Nanobody variants against a plant lipid-transfer protein

The target is a non-specific lipid-transfer protein from Malvoideae, one of a family of small, helical plant proteins that hold lipids in an internal cavity.

Target sequence: MFKLINILTILVLLTFSSEIADAAPPCQEVIVSITPCLSFIKGQPDPAPGCCSGAKGLAKQANTKLDRQGICECLKGVLPKIGPYDPKRFPLIAQKCGINTLIPPISATTDCTKV

The binder is a nanobody (VHH) of 126 residues, with this starting sequence: AVQLQASGGGFVQPGGSLRLSCAASGFTSNTILAGWFRQAPGKEREFVSAIIGSFDVAYYADSVKGRFTISRDNSKNTVYLQMNSLRAEDTATYYCARKLDDSFFNPRSASDYDVWGQGTQVTVSS

The predicted pose of the binder on its target:
Amino acid sequence: MFKLINILTILVLLTFSSEIADAAPPCQEVIVSITPCLSFIKGQPDPAPGCCSGAKGLAKQANTKLDRQGICECLKGVLPKIGPYDPKRFPLIAQKCGINTLIPPISATTDCTKV
Amino acid sequence: AVQLQASGGGFVQPGGSLRLSCAASGFTSNTILAGWFRQAPGKEREFVSAIIGSFDVAYYADSVKGRFTISRDNSKNTVYLQMNSLRAEDTATYYCARKLDDSFFNPRSASDYDVWGQGTQVTVSS
């Protein structure tokens, strides 16, 4: 019947501030997933043991443009709190972890509509 | 060796407030994850709250959301739990814990924390 469609519509409406409810992981989950990568994006030569696991999990949840925009906006908002880091190391996570999805450099100036 | 000292427990009436402190000694670096758990007699230890220090982002059990607030003071290497609107079901021994390595983690999972304090008793009774 139409109950499944109505549930999805209600969920979208309940996420008033954005259209990233069911399509993108919550920012708190994004933060958990990338936390083991912080030493690498700050300059350590290799990703820490949990970094690749977290990045792969996020890649599996980034199936649509809306998913990727949500992850990008989350990271843009929270990364300034960690102090200096190298935005160009985000693409290197994909390379070093064997992730097929391209990860752009992420900084305060990144245009998340183009991910 | 890293040691955690939990304090601030006590007796309080329902609706009252307490502030728990968890001071850490024996390390100088950033703690990735700090958390509070509790255990009532005859029950299993359960998640209360956690904070990811790098982002200053907090996680709460549904039963304490809106009443409890986790925070930290890096200059004192201390994590706090402000407990407001206390209820009888909040009666438990409260344990603080920290994760010291950078492996993958779930902030709600006790097995992902490396170091534990001895605990501080909170009793909510009229």

The site on the target is almost entirely helical. Ile31, Val32, Ile34, Thr35, Pro36 and Leu38 form a largely nonpolar surface together with Val78, Leu79 and Ile82. The site also takes in polar Gln28, Ser39 and Lys81, the loop residue Ala48, and a helical stretch from Gly50 to Gly54. Numbering is sequential along each chain and follows no antibody scheme.

The starting binder meets this site with two loops, CDR2 and CDR3. Each candidate is compared with the template, meaning the best design so far. All structures and binding effects here are computed predictions, with nothing measured.

1. S54F, in CDR2, scores about level with the template. The binder's Ser54 only grazes target Leu38, Lys81 and Ile82. A phenyl ring might seem a good match for the two nonpolar side chains, but the candidate cannot be placed reliably on the target, so there is no evidence that the ring reaches them. Serine stays.

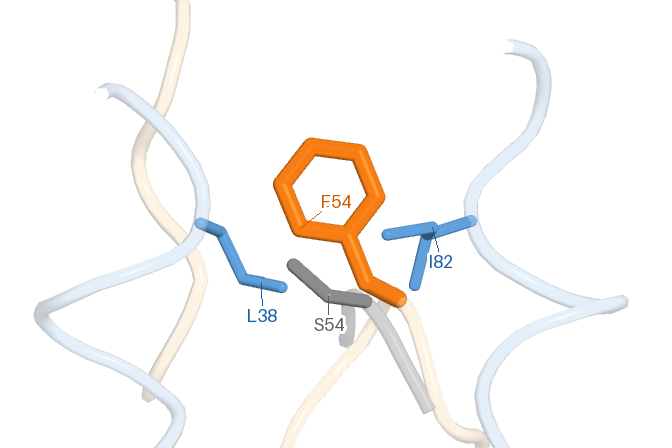
The S54F change beside target Leu38 and Ile82, with the old side chain in gray, the new one in orange and target residues in blue. Each close-up shows one of several predicted models, with close polar atoms joined by dashes; the text counts only contacts that most of the models share.

2. With I52F, also in CDR2, the candidate scores below the template. The binder's Ile52 rests against target Val32, a pairing of two compact, branched hydrocarbons. Phenylalanine is also hydrophobic, but longer and flat, and its modelled placement is uncertain. One reasonable inference is that shape matters here as well as nonpolar character. The change is dropped.

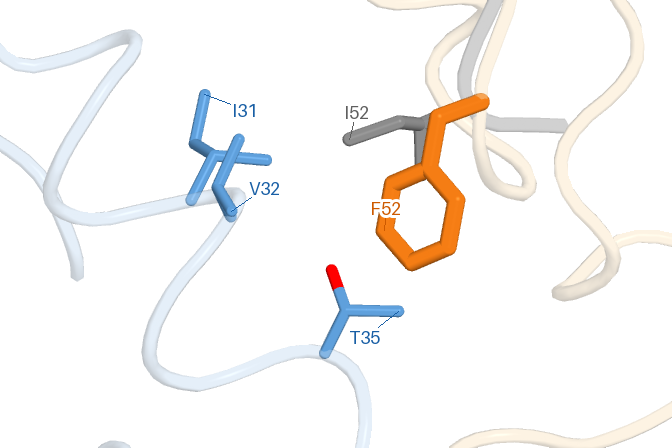
I52F superimposed on the template's pose, with target Ile31, Val32 and Thr35.

3. V57S in CDR2 and F104Y in CDR3 together score above the template. The binder's Ser57 touches target Ile31 as the valine does, and its Tyr104 lies against target Ser53 and Gly54 as the phenylalanine does. Both changes introduce a hydroxyl, which may suit positions partly open to water. However, the partners are the same, so the contacts do not explain the gain, and neither change can be credited alone. Both enter the template.

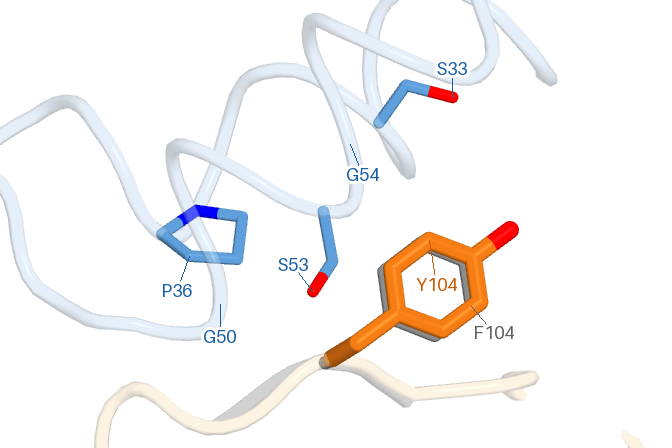
F104Y among target Ser33, Pro36, Gly50, Ser53 and Gly54.

4. Pairing Y59F in CDR2 with D102F in CDR3 gives a candidate that scores below the template. The binder's Phe59 still lies against target Gln28 and Val32, but without the tyrosine hydroxyl it loses the hydrogen bond to the Gln28 backbone. Its Phe102 keeps the aspartate's contact with target Ala48 and the backbone hydrogen bond with Gly50, and also reaches Pro36 and Ser39. Elsewhere, binder Ile32 meets target Thr35. Added packing is therefore no guarantee of improvement. The cost could lie in the missing hydrogen bond, the replacement of the aspartate, or both, and neither change is kept.

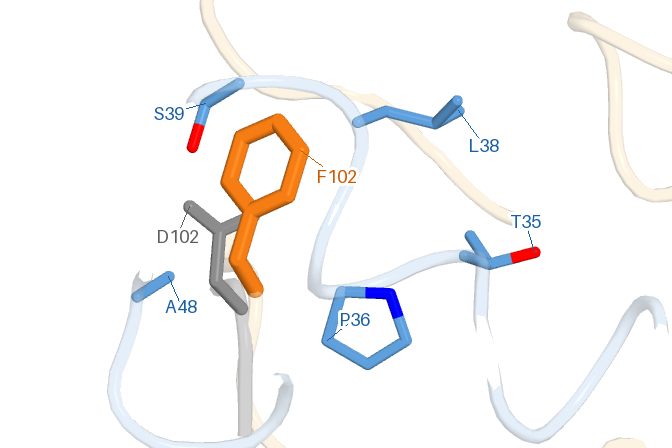
D102F with target Thr35, Pro36, Leu38, Ser39 and Ala48.

5. R108F, in CDR3, scores far below the template. The binder's Arg108 has no lasting contact with the target, and the candidate has no dependable modelled placement, so contacts cannot account for the drop. The charged side chain may help shape the loop or favorably influence the surrounding electrostatics, in ways a phenyl ring cannot. Arginine is retained.

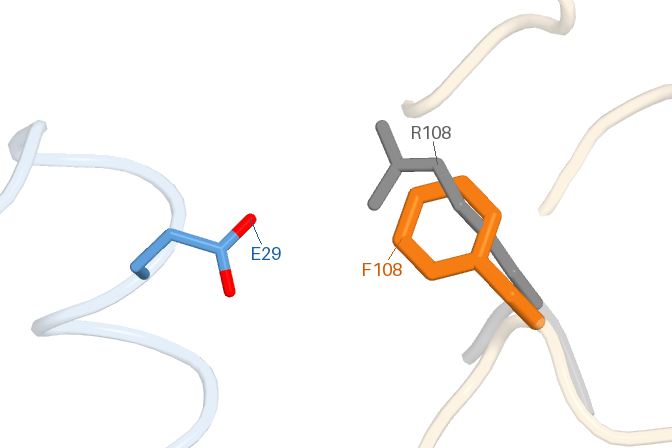
R108F overlaid on the template's pose, with target Glu29.

6. The CDR3 change Y104H scores above the template. The binder's Tyr104 covers target Ser53 and Gly54, whereas His104 touches only Ser53. Serine and glycine offer little hydrophobic surface to a large ring, so a smaller, more polar imidazole may be the better match, although no new hydrogen bond appears. The template now carries Ser57 and His104.

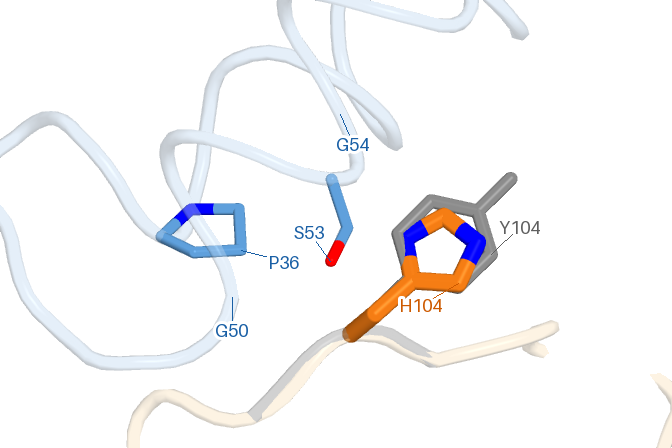
Y104H beside target Pro36, Gly50, Ser53 and Gly54.

7. At the next CDR3 position, F105Y scores far below the template. The binder's Phe105 sits on target Val32, Thr35 and Pro36, a mostly nonpolar stretch of helix. Tyrosine adds only a hydroxyl, yet the predicted complex becomes unreliable. A likely reading is that this patch has no room for a polar group, or no partner to make up for the water that group must shed. Phenylalanine stays.

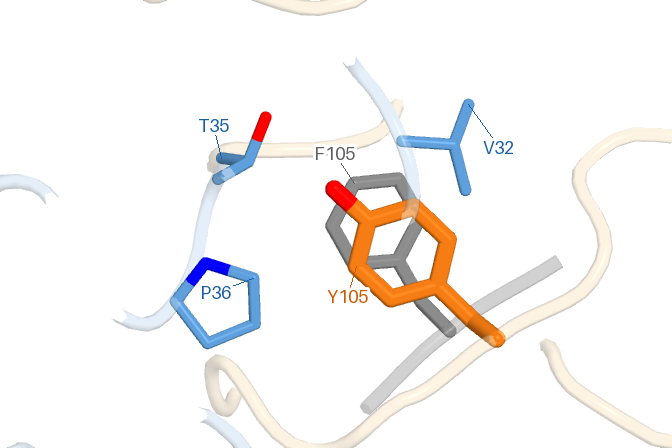
F105Y with target Val32, Thr35 and Pro36.

8. A candidate carrying F55T in CDR2 and D102I in CDR3 scores far below the template. In the template, binder Phe55 nestles among target Ile31, Ile34, Thr35, Leu38, Val78 and Ile82, while binder Asp102 touches target Ala48 and shares a backbone hydrogen bond with Gly50. Neither new residue can be placed with confidence. Threonine is much too short to span the same hydrophobic surface, which makes the missing ring a plausible cause, but this pair does not separate the two effects. Both changes are discarded.

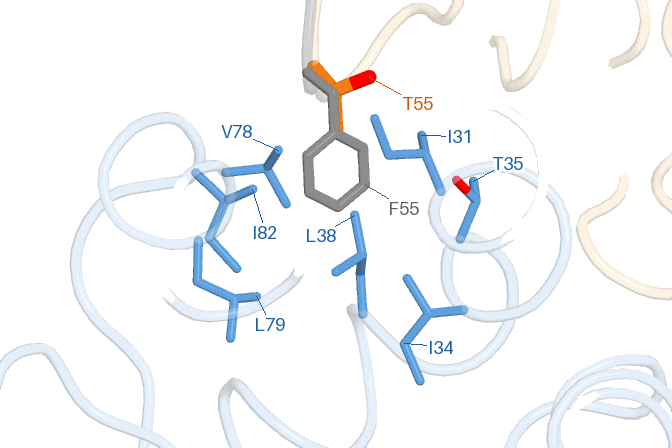
F55T superimposed on the template's pose, amid target Ile31, Ile34, Thr35, Leu38, Val78, Leu79 and Ile82.

9. A110S, in CDR3, leaves the candidate roughly even with the template. Neither alanine nor serine at this binder position holds a contact with the target. A small added hydroxyl away from the interface appears to matter little, and the template keeps Ala110.

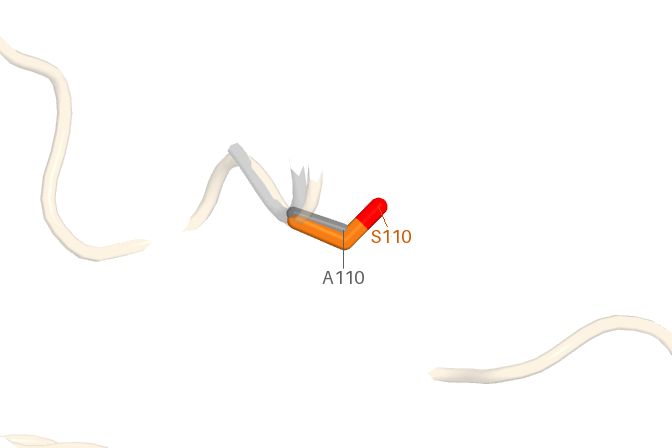
A110S, with no target residue near enough to draw.

10. Back in CDR2, S54A scores above the template. The binder's Ala54 brushes target Leu38, Lys81 and Ile82 just as lightly as serine does. Removing a hydroxyl may suit these largely nonpolar neighbors, though the level result with phenylalanine suggests that hydrophobicity alone is not enough. In the other loop, binder Asp102 gains a hydrogen bond to target Ser39, so part of the benefit may come from a small shift in how the nanobody sits. Ala54 joins Ser57 and His104 in the template.

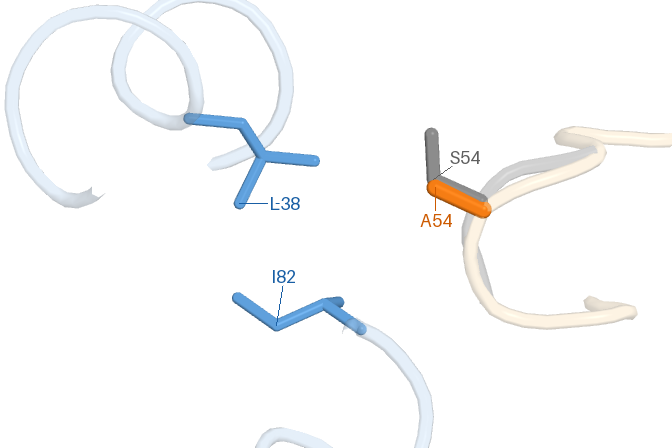
S54A next to target Leu38 and Ile82.

11. F105E, in CDR3, scores far below the template. A carboxylate replaces the binder ring that covers target Val32, Thr35 and Pro36, and no trustworthy arrangement of the complex emerges. Burying a charge against nonpolar atoms is generally costly. Taken with the tyrosine result, this suggests that the patch favors a purely hydrophobic side chain, and Phe105 remains.

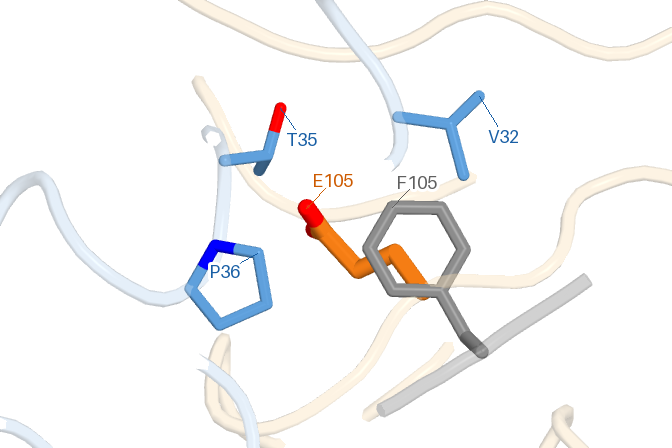
F105E overlaid on the template's pose, with target Val32, Thr35 and Pro36.

12. On its own, the CDR3 change D102I scores below the template. The binder's Asp102 now touches target Pro36 and Ala48 and hydrogen-bonds to Ser39. Isoleucine preserves the packing, but the hydrogen bond disappears, and binder His104 loses its contact with target Ser53. The position seems to benefit from a polar group that a hydrocarbon of similar size cannot replace. Aspartate is kept.

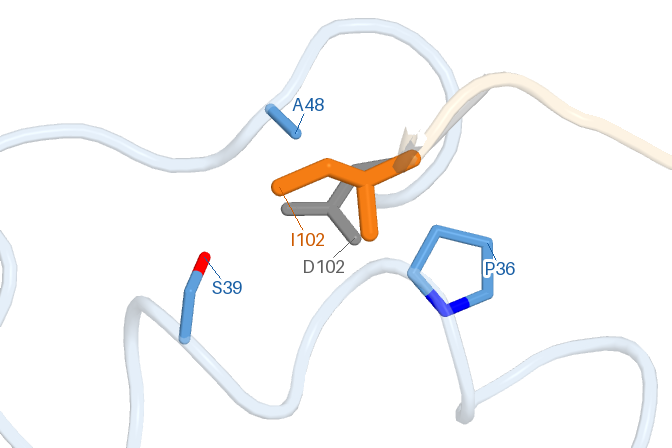
D102I beside target Pro36, Ser39 and Ala48.

13. A110S in CDR3, this time with Ala54 present, scores on a par with the template. The binder's residue 110 again stays clear of the target. Binder Ile52 picks up a contact with target Thr35, but this brings no evident predicted benefit, and the change is not carried forward.

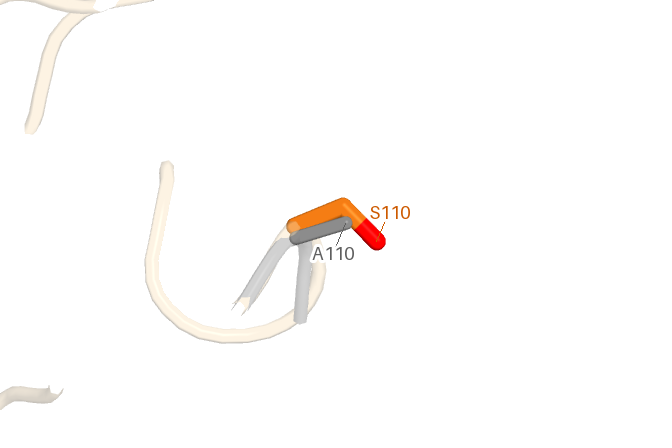
A110S in close-up, with no target residue within drawing range.

14. With H104P in CDR3, the candidate scores below the template. The binder's His104 touches target Ser53, while Pro104 meets Gly50 instead. Proline removes the polar ring and restricts the backbone, so either the lost contact or an altered loop shape could be responsible. Histidine stays.

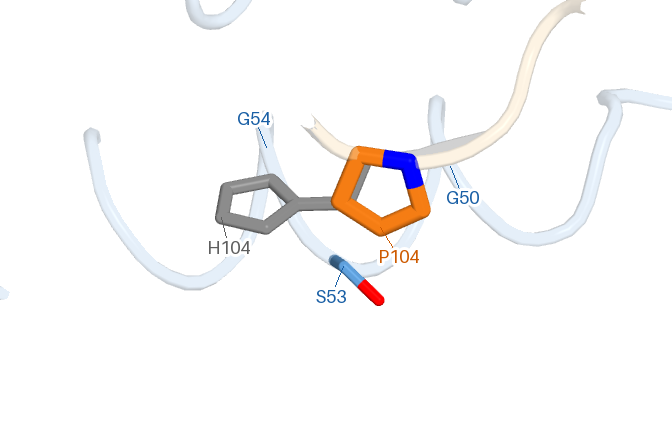
H104P with target Gly50, Ser53 and Gly54.

15. A54G, in CDR2, scores far below the template. The binder's Gly54 remains in marginal contact with target Leu38, Lys81 and Ile82, and the differences appear elsewhere. Binder Ile52 gains target Thr35, binder Phe55 gains target Leu79, and binder His104 parts from target Ser53. These shifts do not readily explain so large a drop. Since serine, phenylalanine and alanine all fare better at this position, glycine's flexibility may unsettle the loop that presents Phe55. Alanine is retained.

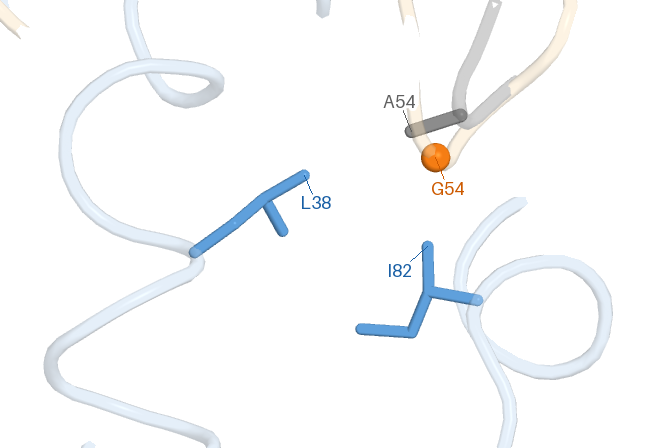
A54G beside target Leu38 and Ile82.

16. S57L in CDR2 combined with H104T in CDR3 scores far below the template. The binder's Leu57 keeps the serine's contact with target Ile31 and extends to Gln28, while its Thr104 keeps target Ser53 and adds Gly50. However, the backbone of binder Ala58 no longer hydrogen-bonds to target Gln28. The bulkier leucine may displace that glutamine, but the loss of histidine could also contribute, and the two cannot be told apart here. Neither change is adopted.

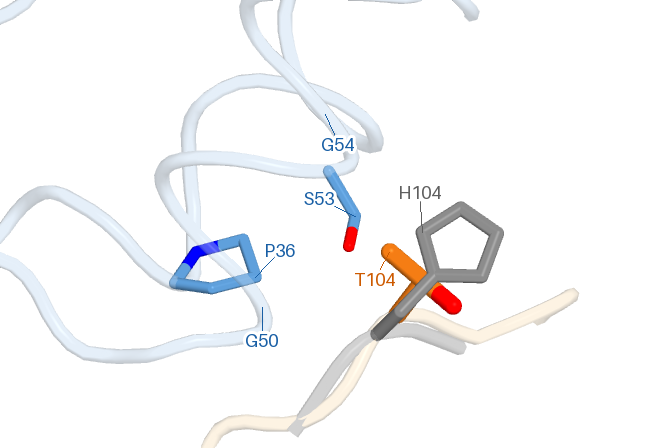
H104T among target Pro36, Gly50, Ser53 and Gly54.

The best design in the series is candidate 10, which differs from the start by S54A, V57S and F104H. It scores far above the starting design, and its interface is predicted with confidence.

Final sequence: AVQLQASGGGFVQPGGSLRLSCAASGFTSNTILAGWFRQAPGKEREFVSAIIGAFDSAYYADSVKGRFTISRDNSKNTVYLQMNSLRAEDTATYYCARKLDDSHFNPRSASDYDVWGQGTQVTVSS

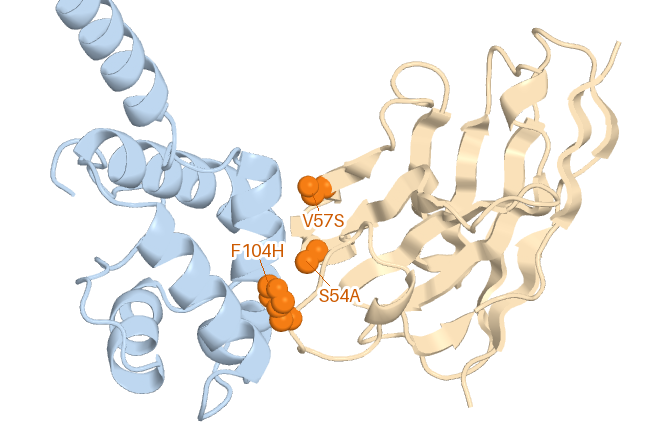
The whole final complex, with the target in pale blue, the binder in pale orange and the side chains that differ from the start as orange spheres.

For this target, the predictions favor a hydrophobic center with polar contacts around it. Binder Phe55 lies among target Ile31, Leu38, Val78 and Ile82, and binder Phe105 covers target Val32, Thr35 and Pro36, with the binder's compact Ile52 and Pro107 also resting on Val32. Around this center, binder Tyr59 and the Ala58 backbone hydrogen-bond to target Gln28, and binder Asp102 to target Ser39. Elsewhere on the binder, the preferred residues are alanine at 54, histidine at 104 and a small serine at 57, although the evidence for 57, as for 55 and 59, comes only from paired changes.

The predictions disfavor a hydroxyl or negative charge at binder position 105, a phenyl ring at 52, glycine at 54, proline at 104 and a hydrophobic replacement at 102. They also favor keeping Arg108 despite its lack of a stable contact, while position 110 accepts alanine or serine equally. Extra packing that comes at the expense of the hydrogen bonds to target Gln28 is best avoided, since the candidates making that trade score below their templates.